Scientist: The target is a zinc finger CGNR domain-containing protein from Euzebya.

Target sequence: MAPVGSSDVPRDFDAGTLCLQYLDAPEDPEDLSGWARTHLQVRDLLPLVDDERRDAQTLHDAVSRIAAMLVVGGAPSIGDIARLNRLADQPDLAPQVGAGGARGWPIEVSHGQVLATVARDAVLLVTDADHDRVRRCAAEDCDLVFLDTSRPGRRRWCSMSRCGNRAKVRAHRARASGPIHDVDDRPT

Starting minibinder sequence: MSREELDERFLDQSDEAFEEFQRRLKEAAASDGGGRRERQIEILNENNAKQWKIYQDFQEALRRAR

Predicted complex (target, then binder):
Amino acid sequence: MAPVGSSDVPRDFDAGTLCLQYLDAPEDPEDLSGWARTHLQVRDLLPLVDDERRDAQTLHDAVSRIAAMLVVGGAPSIGDIARLNRLADQPDLAPQVGAGGARGWPIEVSHGQVLATVARDAVLLVTDADHDRVRRCAAEDCDLVFLDTSRPGRRRWCSMSRCGNRAKVRAHRARASGPIHDVDDRPT
Amino acid sequence: MSREELDERFLDQSDEAFEEFQRRLKEAAASDGGGRRERQIEILNENNAKQWKIYQDFQEALRRAR
């Protein structure tokens, strides 16, 4: 139904929280290791097993639907809450004190632990007072969703390097080639 | 009915309600009539109530199966 924007994600896209970043992870769960290395700094992943493959899809779809509800000011569906809670209840990545006192993870972890860590972030997002800052990118041709952690809390675009810049270029062309649009036609 | 069958029914009912909610919200957003915002709020509230009813029915079915 709703398209996923995974293939057209700007490299500098910061979704503001892990679970929303996960929505743009590779569609094929076999490709999650690169995403996890990038966004969680995991080092080695055990081979993906069938239950984890199914859970990766379940988590992606549930968080996608939850995010869609949060964007419109609605409550997540009860079924998606149940799915989320089941995945969040699984063993997650256990933080460890690493070299130099830095926080890290065990060297070898499972895909299940990655998925549970993402699920727990989604539980925190849904239960946090700031979930009303979940936004869809203002560009009409973009489906990316992010948590606006900015001050003053008015982030409109998935990134300035793509959709923000496209909007600035569009507005400049409209001023240069024609009359200014009615203020009521433009989002703030 | 087995626990697994009850869980599947519950999830299916919740997903069906969500899909209907999305359809209704899309239709309300496309309308030109006055009261669009009020209609969208009504649809949100009705969906929340329906999801809660599905949960309550599921919990009651679990109790009867025991």

Colleague: All the structures and binding effects we discuss are computed predictions, not measurements.

Scientist: The binder's D7, in its first helix, has no steady target contact. After D7Y, does the binder attach better?

Colleague: Yes, it is predicted to attach better. Y7 packs against target R86, and binder E4 gains a salt bridge to that arginine, although binder L25 loses touch with target V72. An aromatic ring can lie along an arginine side chain, which may explain the gain. This variant becomes the template.

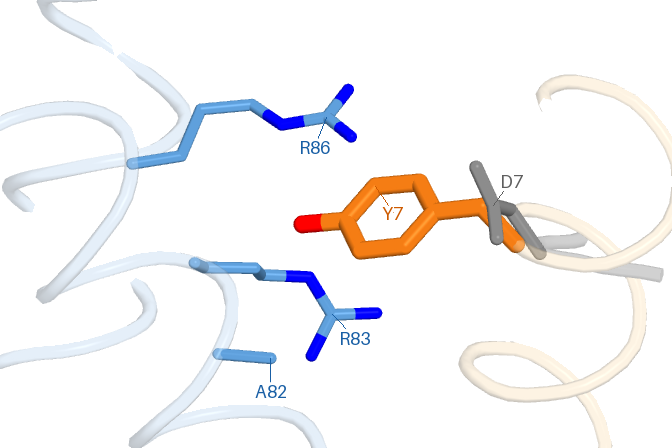
D7Y beside target A82, R83 and R86, with the old side chain gray, the new one orange and target residues blue. Throughout, dashed lines are the polar contacts of just the one model drawn; the description keeps to bonds found in a majority of the models.

Scientist: Q13, in the same binder helix, also lacks a steady contact. Q13R would impair recognition of the target. True?

Colleague: Not true; predicted recognition stays steady. The arginine finds no lasting partner either, so its charge probably has little to act on. We keep Q13.

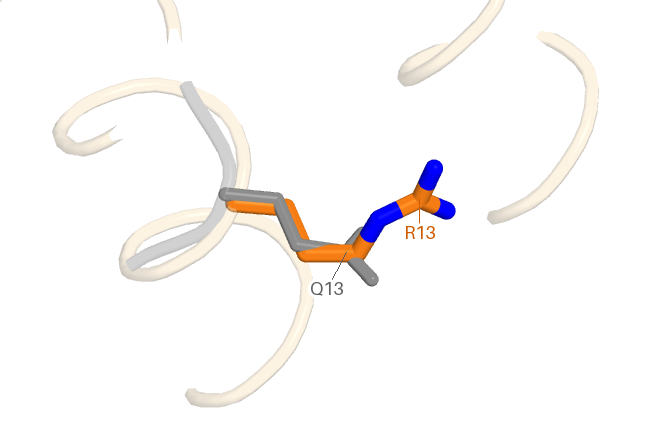
Q13R, with no target residue near enough to draw.

Scientist: In the first helix, binder D15 forms a salt bridge with target R83 near the like-charged target D80, and binder F21 rests on target M69. If we swap in D15E and F21Y, does the hold change?

Colleague: Yes, the predicted hold is far weaker, with no reliable bound arrangement. The longer acid might misplace its charge, or the added hydroxyl might suit a greasy contact poorly, but their effects can't be separated. Both are dropped.

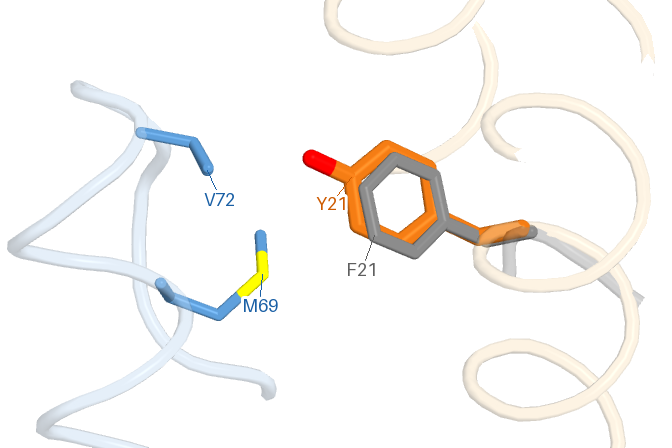
F21Y overlaid on the earlier design's pose, with target M69 and V72.

Scientist: Binder F10, in the first helix, sits against target I78, G79 and A82. How does F10Y alter recognition?

Colleague: Predicted recognition worsens sharply, and the binder's placement becomes uncertain. Tyrosine adds only a hydroxyl, so I infer that this nonpolar patch lacks either room or a hydrogen-bond partner for it. F10 stays.

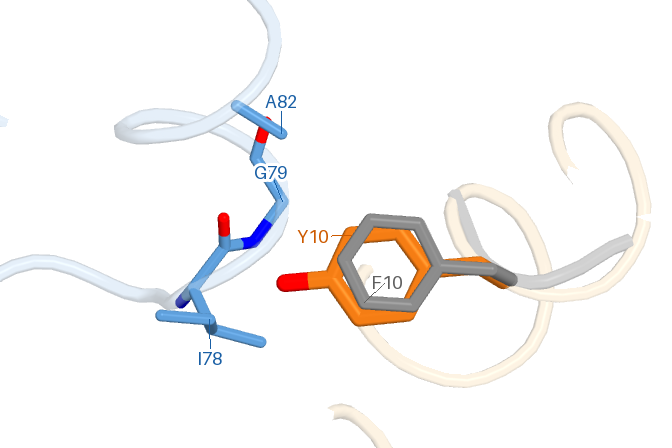
F10Y overlaid on the earlier design's pose, with target I78, G79 and A82.

Scientist: Q22, further along that binder helix, makes no lasting contact. Does Q22M make the binder attach better?

Colleague: Yes, the modelled attachment improves. M22 just brushes target A68, and binder L25 packs on target V72 again. A flexible nonpolar side chain may help settle this hydrophobic edge, though its direct contact is slim. The template now carries D7Y and Q22M.

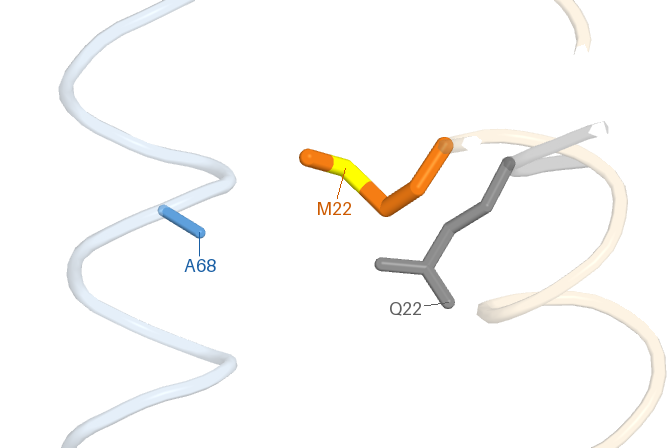
Q22M beside target A68.

Scientist: E42, in the binder's second helix, has no steady partner on the target. Would E42A impair recognition?

Colleague: No, recognition is expected to stay level. Alanine makes no contact either and is comfortable in helices, so the lost charge seems to matter little. The template is unchanged.

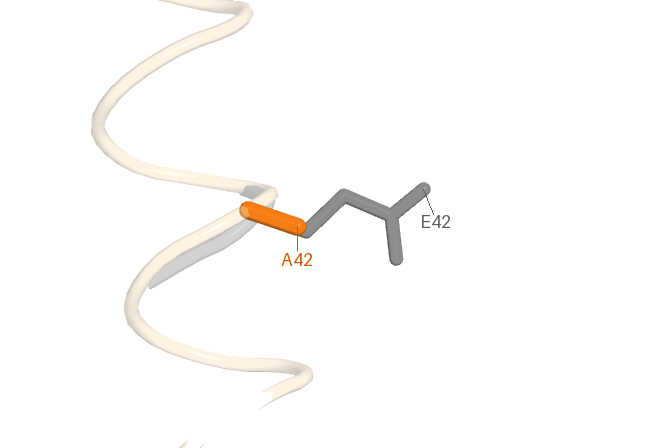
E42A, with no target residue within drawing range.

Scientist: Binder Q51, in the second helix, packs on target S77 and hydrogen-bonds to the backbone of target I78. Does the Q51F variant hold on any differently?

Colleague: Yes, it is predicted to lose much of its hold. F51 packs on target S77 and I78, and binder S14 gains a hydrogen bond to S77, but the ring cannot make glutamine's backbone bond. The new contacts apparently don't compensate, so Q51 stays.

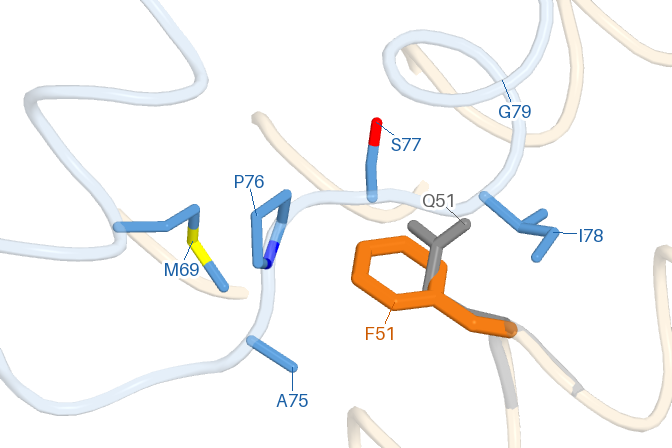
Q51F with target M69, A75, P76, S77, I78 and G79.

Scientist: Back to binder D15, which pairs with target R83 and lies near target D80. What does D15I do to recognition?

Colleague: It becomes far worse in the prediction, with no dependable docking arrangement. Isoleucine removes the like-charge repulsion, but also gives up the salt bridge and puts a greasy group among charges. Since the variant containing D15E also fared badly, both charge and length may matter. We retain aspartate.

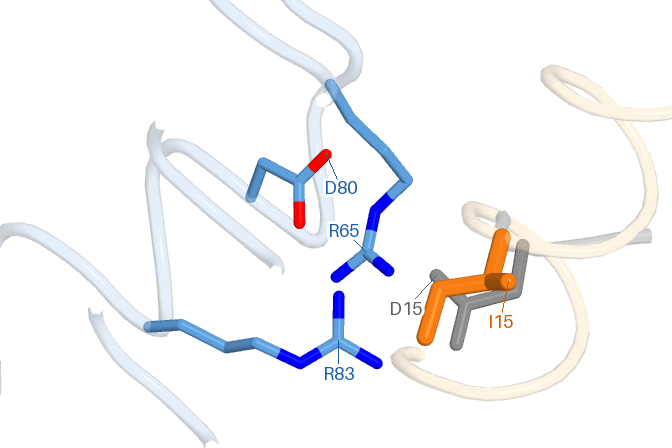
D15I overlaid on the earlier design's pose, with target R65, D80 and R83.

Scientist: In the first helix, binder F18 lies on target R65 and M69, and binder L25 on target V72. Is attachment better after F18H and L25V?

Colleague: No, the binder is predicted to attach less well. H18 keeps M69 but loses R65, while V25 has no steady contact. A smaller, more polar ring and a shorter side chain probably cover less of this target helix, though either could be responsible. The pair is set aside.

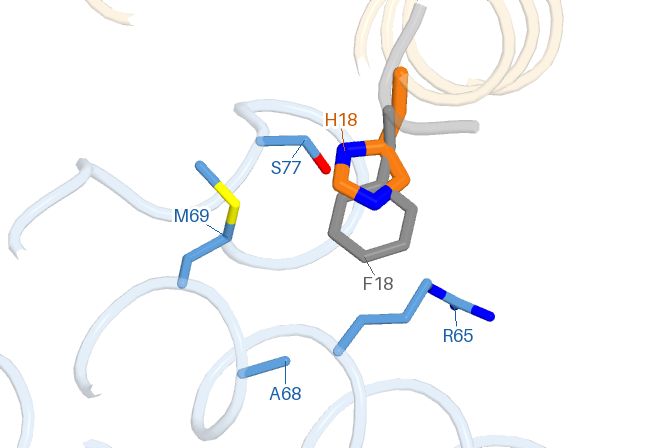
F18H with target R65, A68, M69 and S77.

Scientist: Binder L44, in the second helix, only grazes target V72, G73 and G74. I propose that L44V impairs recognition. True?

Colleague: True, predicted recognition is impaired. V44 grazes the same residues, so the contacts don't explain it. Valine is shorter and less favorable in helices, and might support the binder's own fold less well. L44 remains.

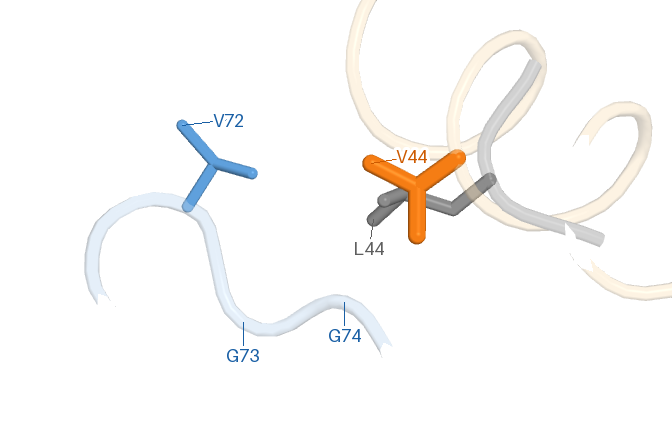
L44V with target V72, G73 and G74.

Scientist: Besides L44's light touch on that stretch, binder N48, a turn along, brushes A75 in the target's loop. If we swap in L44A and N48D, does the hold differ?

Colleague: Yes, the computed hold weakens. A44 loses steady contact, while D48 still brushes A75. Binder F18 trades target R65 for S77, and binder L25 comes off target V72. Shrinking position 44 may loosen the packing, which would fit L44V too, but the new charge could contribute. Neither is kept.

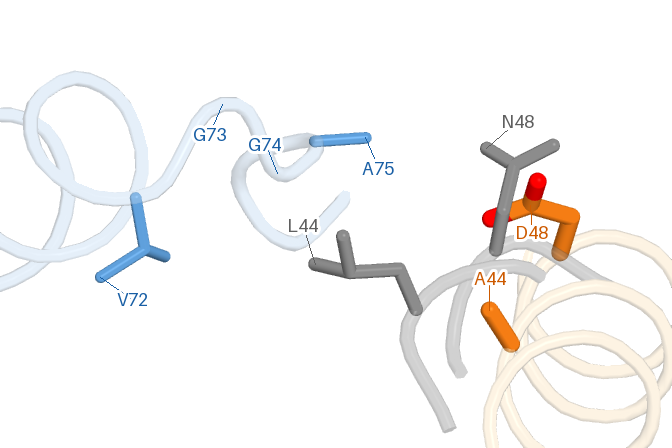
L44A and N48D with target V72, G73, G74 and A75.

Scientist: Binder L25 packs on target V72, while Q40, in the binder's second helix, has no steady contact. How do L25V and Q40K together alter recognition?

Colleague: Predicted recognition improves. V25 only skims V72, but K40 packs against it and hydrogen-bonds to its backbone. Lysine suits both jobs, with a nonpolar stem and an amino tip that can reach a carbonyl. That plausibly explains the gain, though neither replacement appears alone. Both join the template.

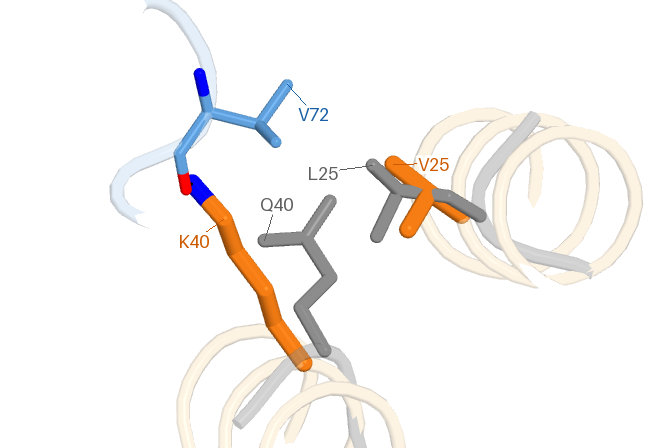
L25V and Q40K beside target V72.

Scientist: Binder N45, in the second helix, has no lasting target contact. Does the binder attach better with N45Q?

Colleague: No, predicted attachment is about as before. The longer amide still finds no steady partner, which probably explains the indifference. We keep N45.

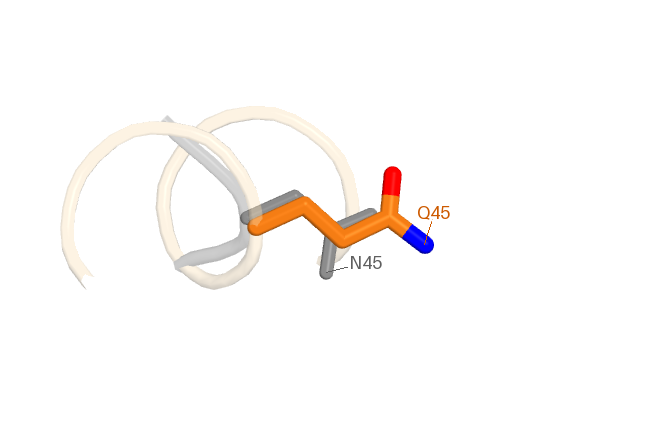
N45Q, with no target residue close enough to show.

Scientist: Neither D32 in the binder's loop nor R64 in its second helix steadily touches the target. D32G with R64K would impair recognition. True?

Colleague: Not true; modelled recognition holds steady. Both positions remain out of contact, and glycine in a loop and lysine for arginine are often mild changes. Binder D15 gains a salt bridge with target R65, without evident benefit. The template stays as it is.

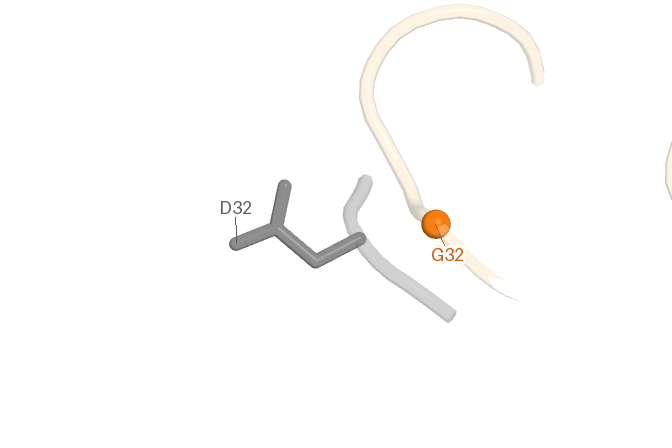
D32G, with no target residue near enough to appear.

Scientist: Binder E19, in the first helix, makes no steady contact. Does swapping in E19D change the hold?

Colleague: Not really; it is expected to be the same. The shorter acid keeps the charge and likewise has no target partner, so length seems unimportant here. E19 is retained.

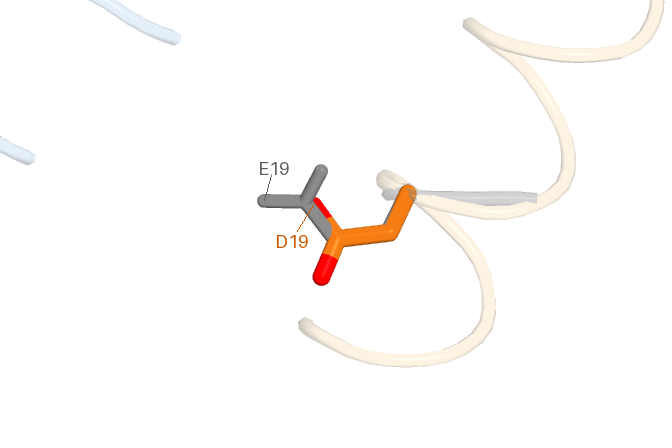
E19D, with no target residue close enough to draw.

Scientist: Consider binder N48 again, with its faint contact to target A75. How does N48L alter recognition?

Colleague: Predicted recognition is essentially unchanged. Leucine touches A75 just as lightly, so it probably buries too little extra surface to help. We stay with N48.

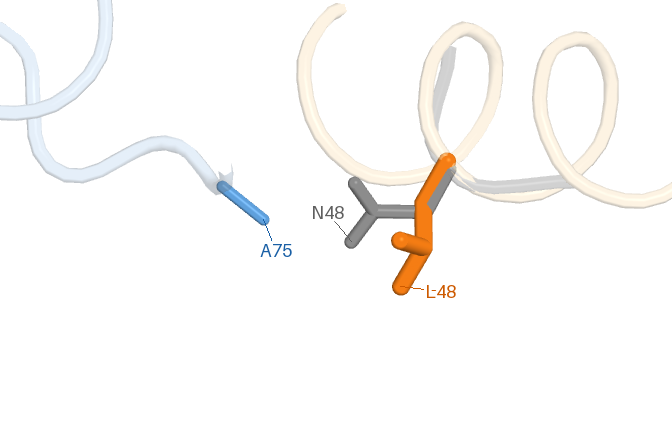
N48L beside target A75.

Scientist: Binder S14, in the first helix, hydrogen-bonds to the backbone of target G79. After S14V, does the binder attach better?

Colleague: No, it is predicted to attach far less well, and no trustworthy bound position emerges. Valine has no hydroxyl for that bond, and its branched side chain may crowd the close approach to glycine. S14 stays.

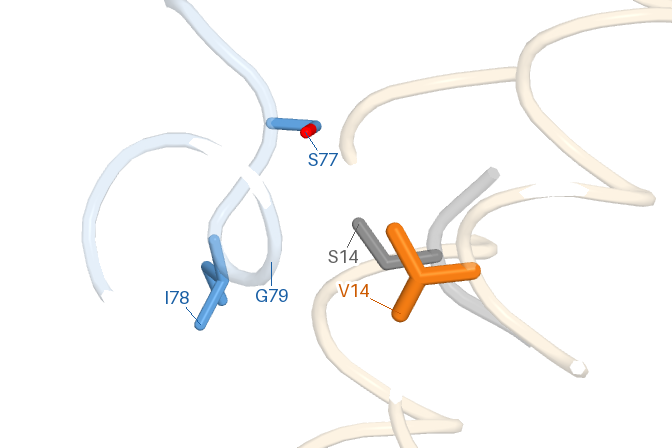
S14V overlaid on the earlier design's pose, with target S77, I78 and G79.

Scientist: Which design comes out best overall?

Colleague: The template carrying D7Y, Q22M, L25V and Q40K. Its predicted binding is far better than the starting design's, and its interface is modelled with confidence.

Final sequence: MSREELYERFLDQSDEAFEEFMRRVKEAAASDGGGRRERKIEILNENNAKQWKIYQDFQEALRRAR

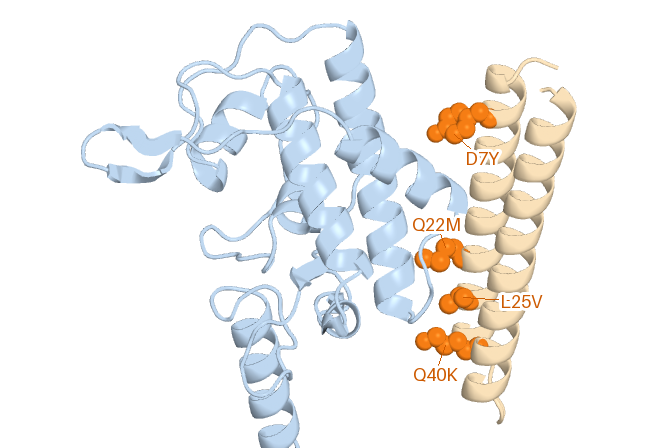
The whole final complex, with the target pale blue, the binder pale orange and side chains that differ from the start as orange spheres.

Scientist: So what does this target want from a binder?

Colleague: The predictions favor nonpolar packing combined with hydrogen bonds to the target's backbone. Binder F10 covers target I78, G79 and A82, with binder L11 on G79 and R83 and binder Y55 on I78. Further along, binder F18 covers target R65 and M69, and binder F21 covers M69 and V72.

For the polar anchors, they favor a small serine at binder position 14 for the backbone of target G79, glutamine at 51 for that of I78, and aspartate at 15 for the charge of R83. Lysine at 40, alongside valine at 25, adds a bond to the backbone of target V72. Tyrosine at 7 and methionine at 22 are favored too, although neither is among the final model's main contacts.

The predictions argue against a hydroxyl on the ring at binder position 10, nonpolar replacements for the anchors at 14, 15 and 51, and shortening L44. The pairs D15E with F21Y, and F18H with L25V, are also disfavored. Replacements that neither make nor break a steady contact mostly leave predicted binding where it is.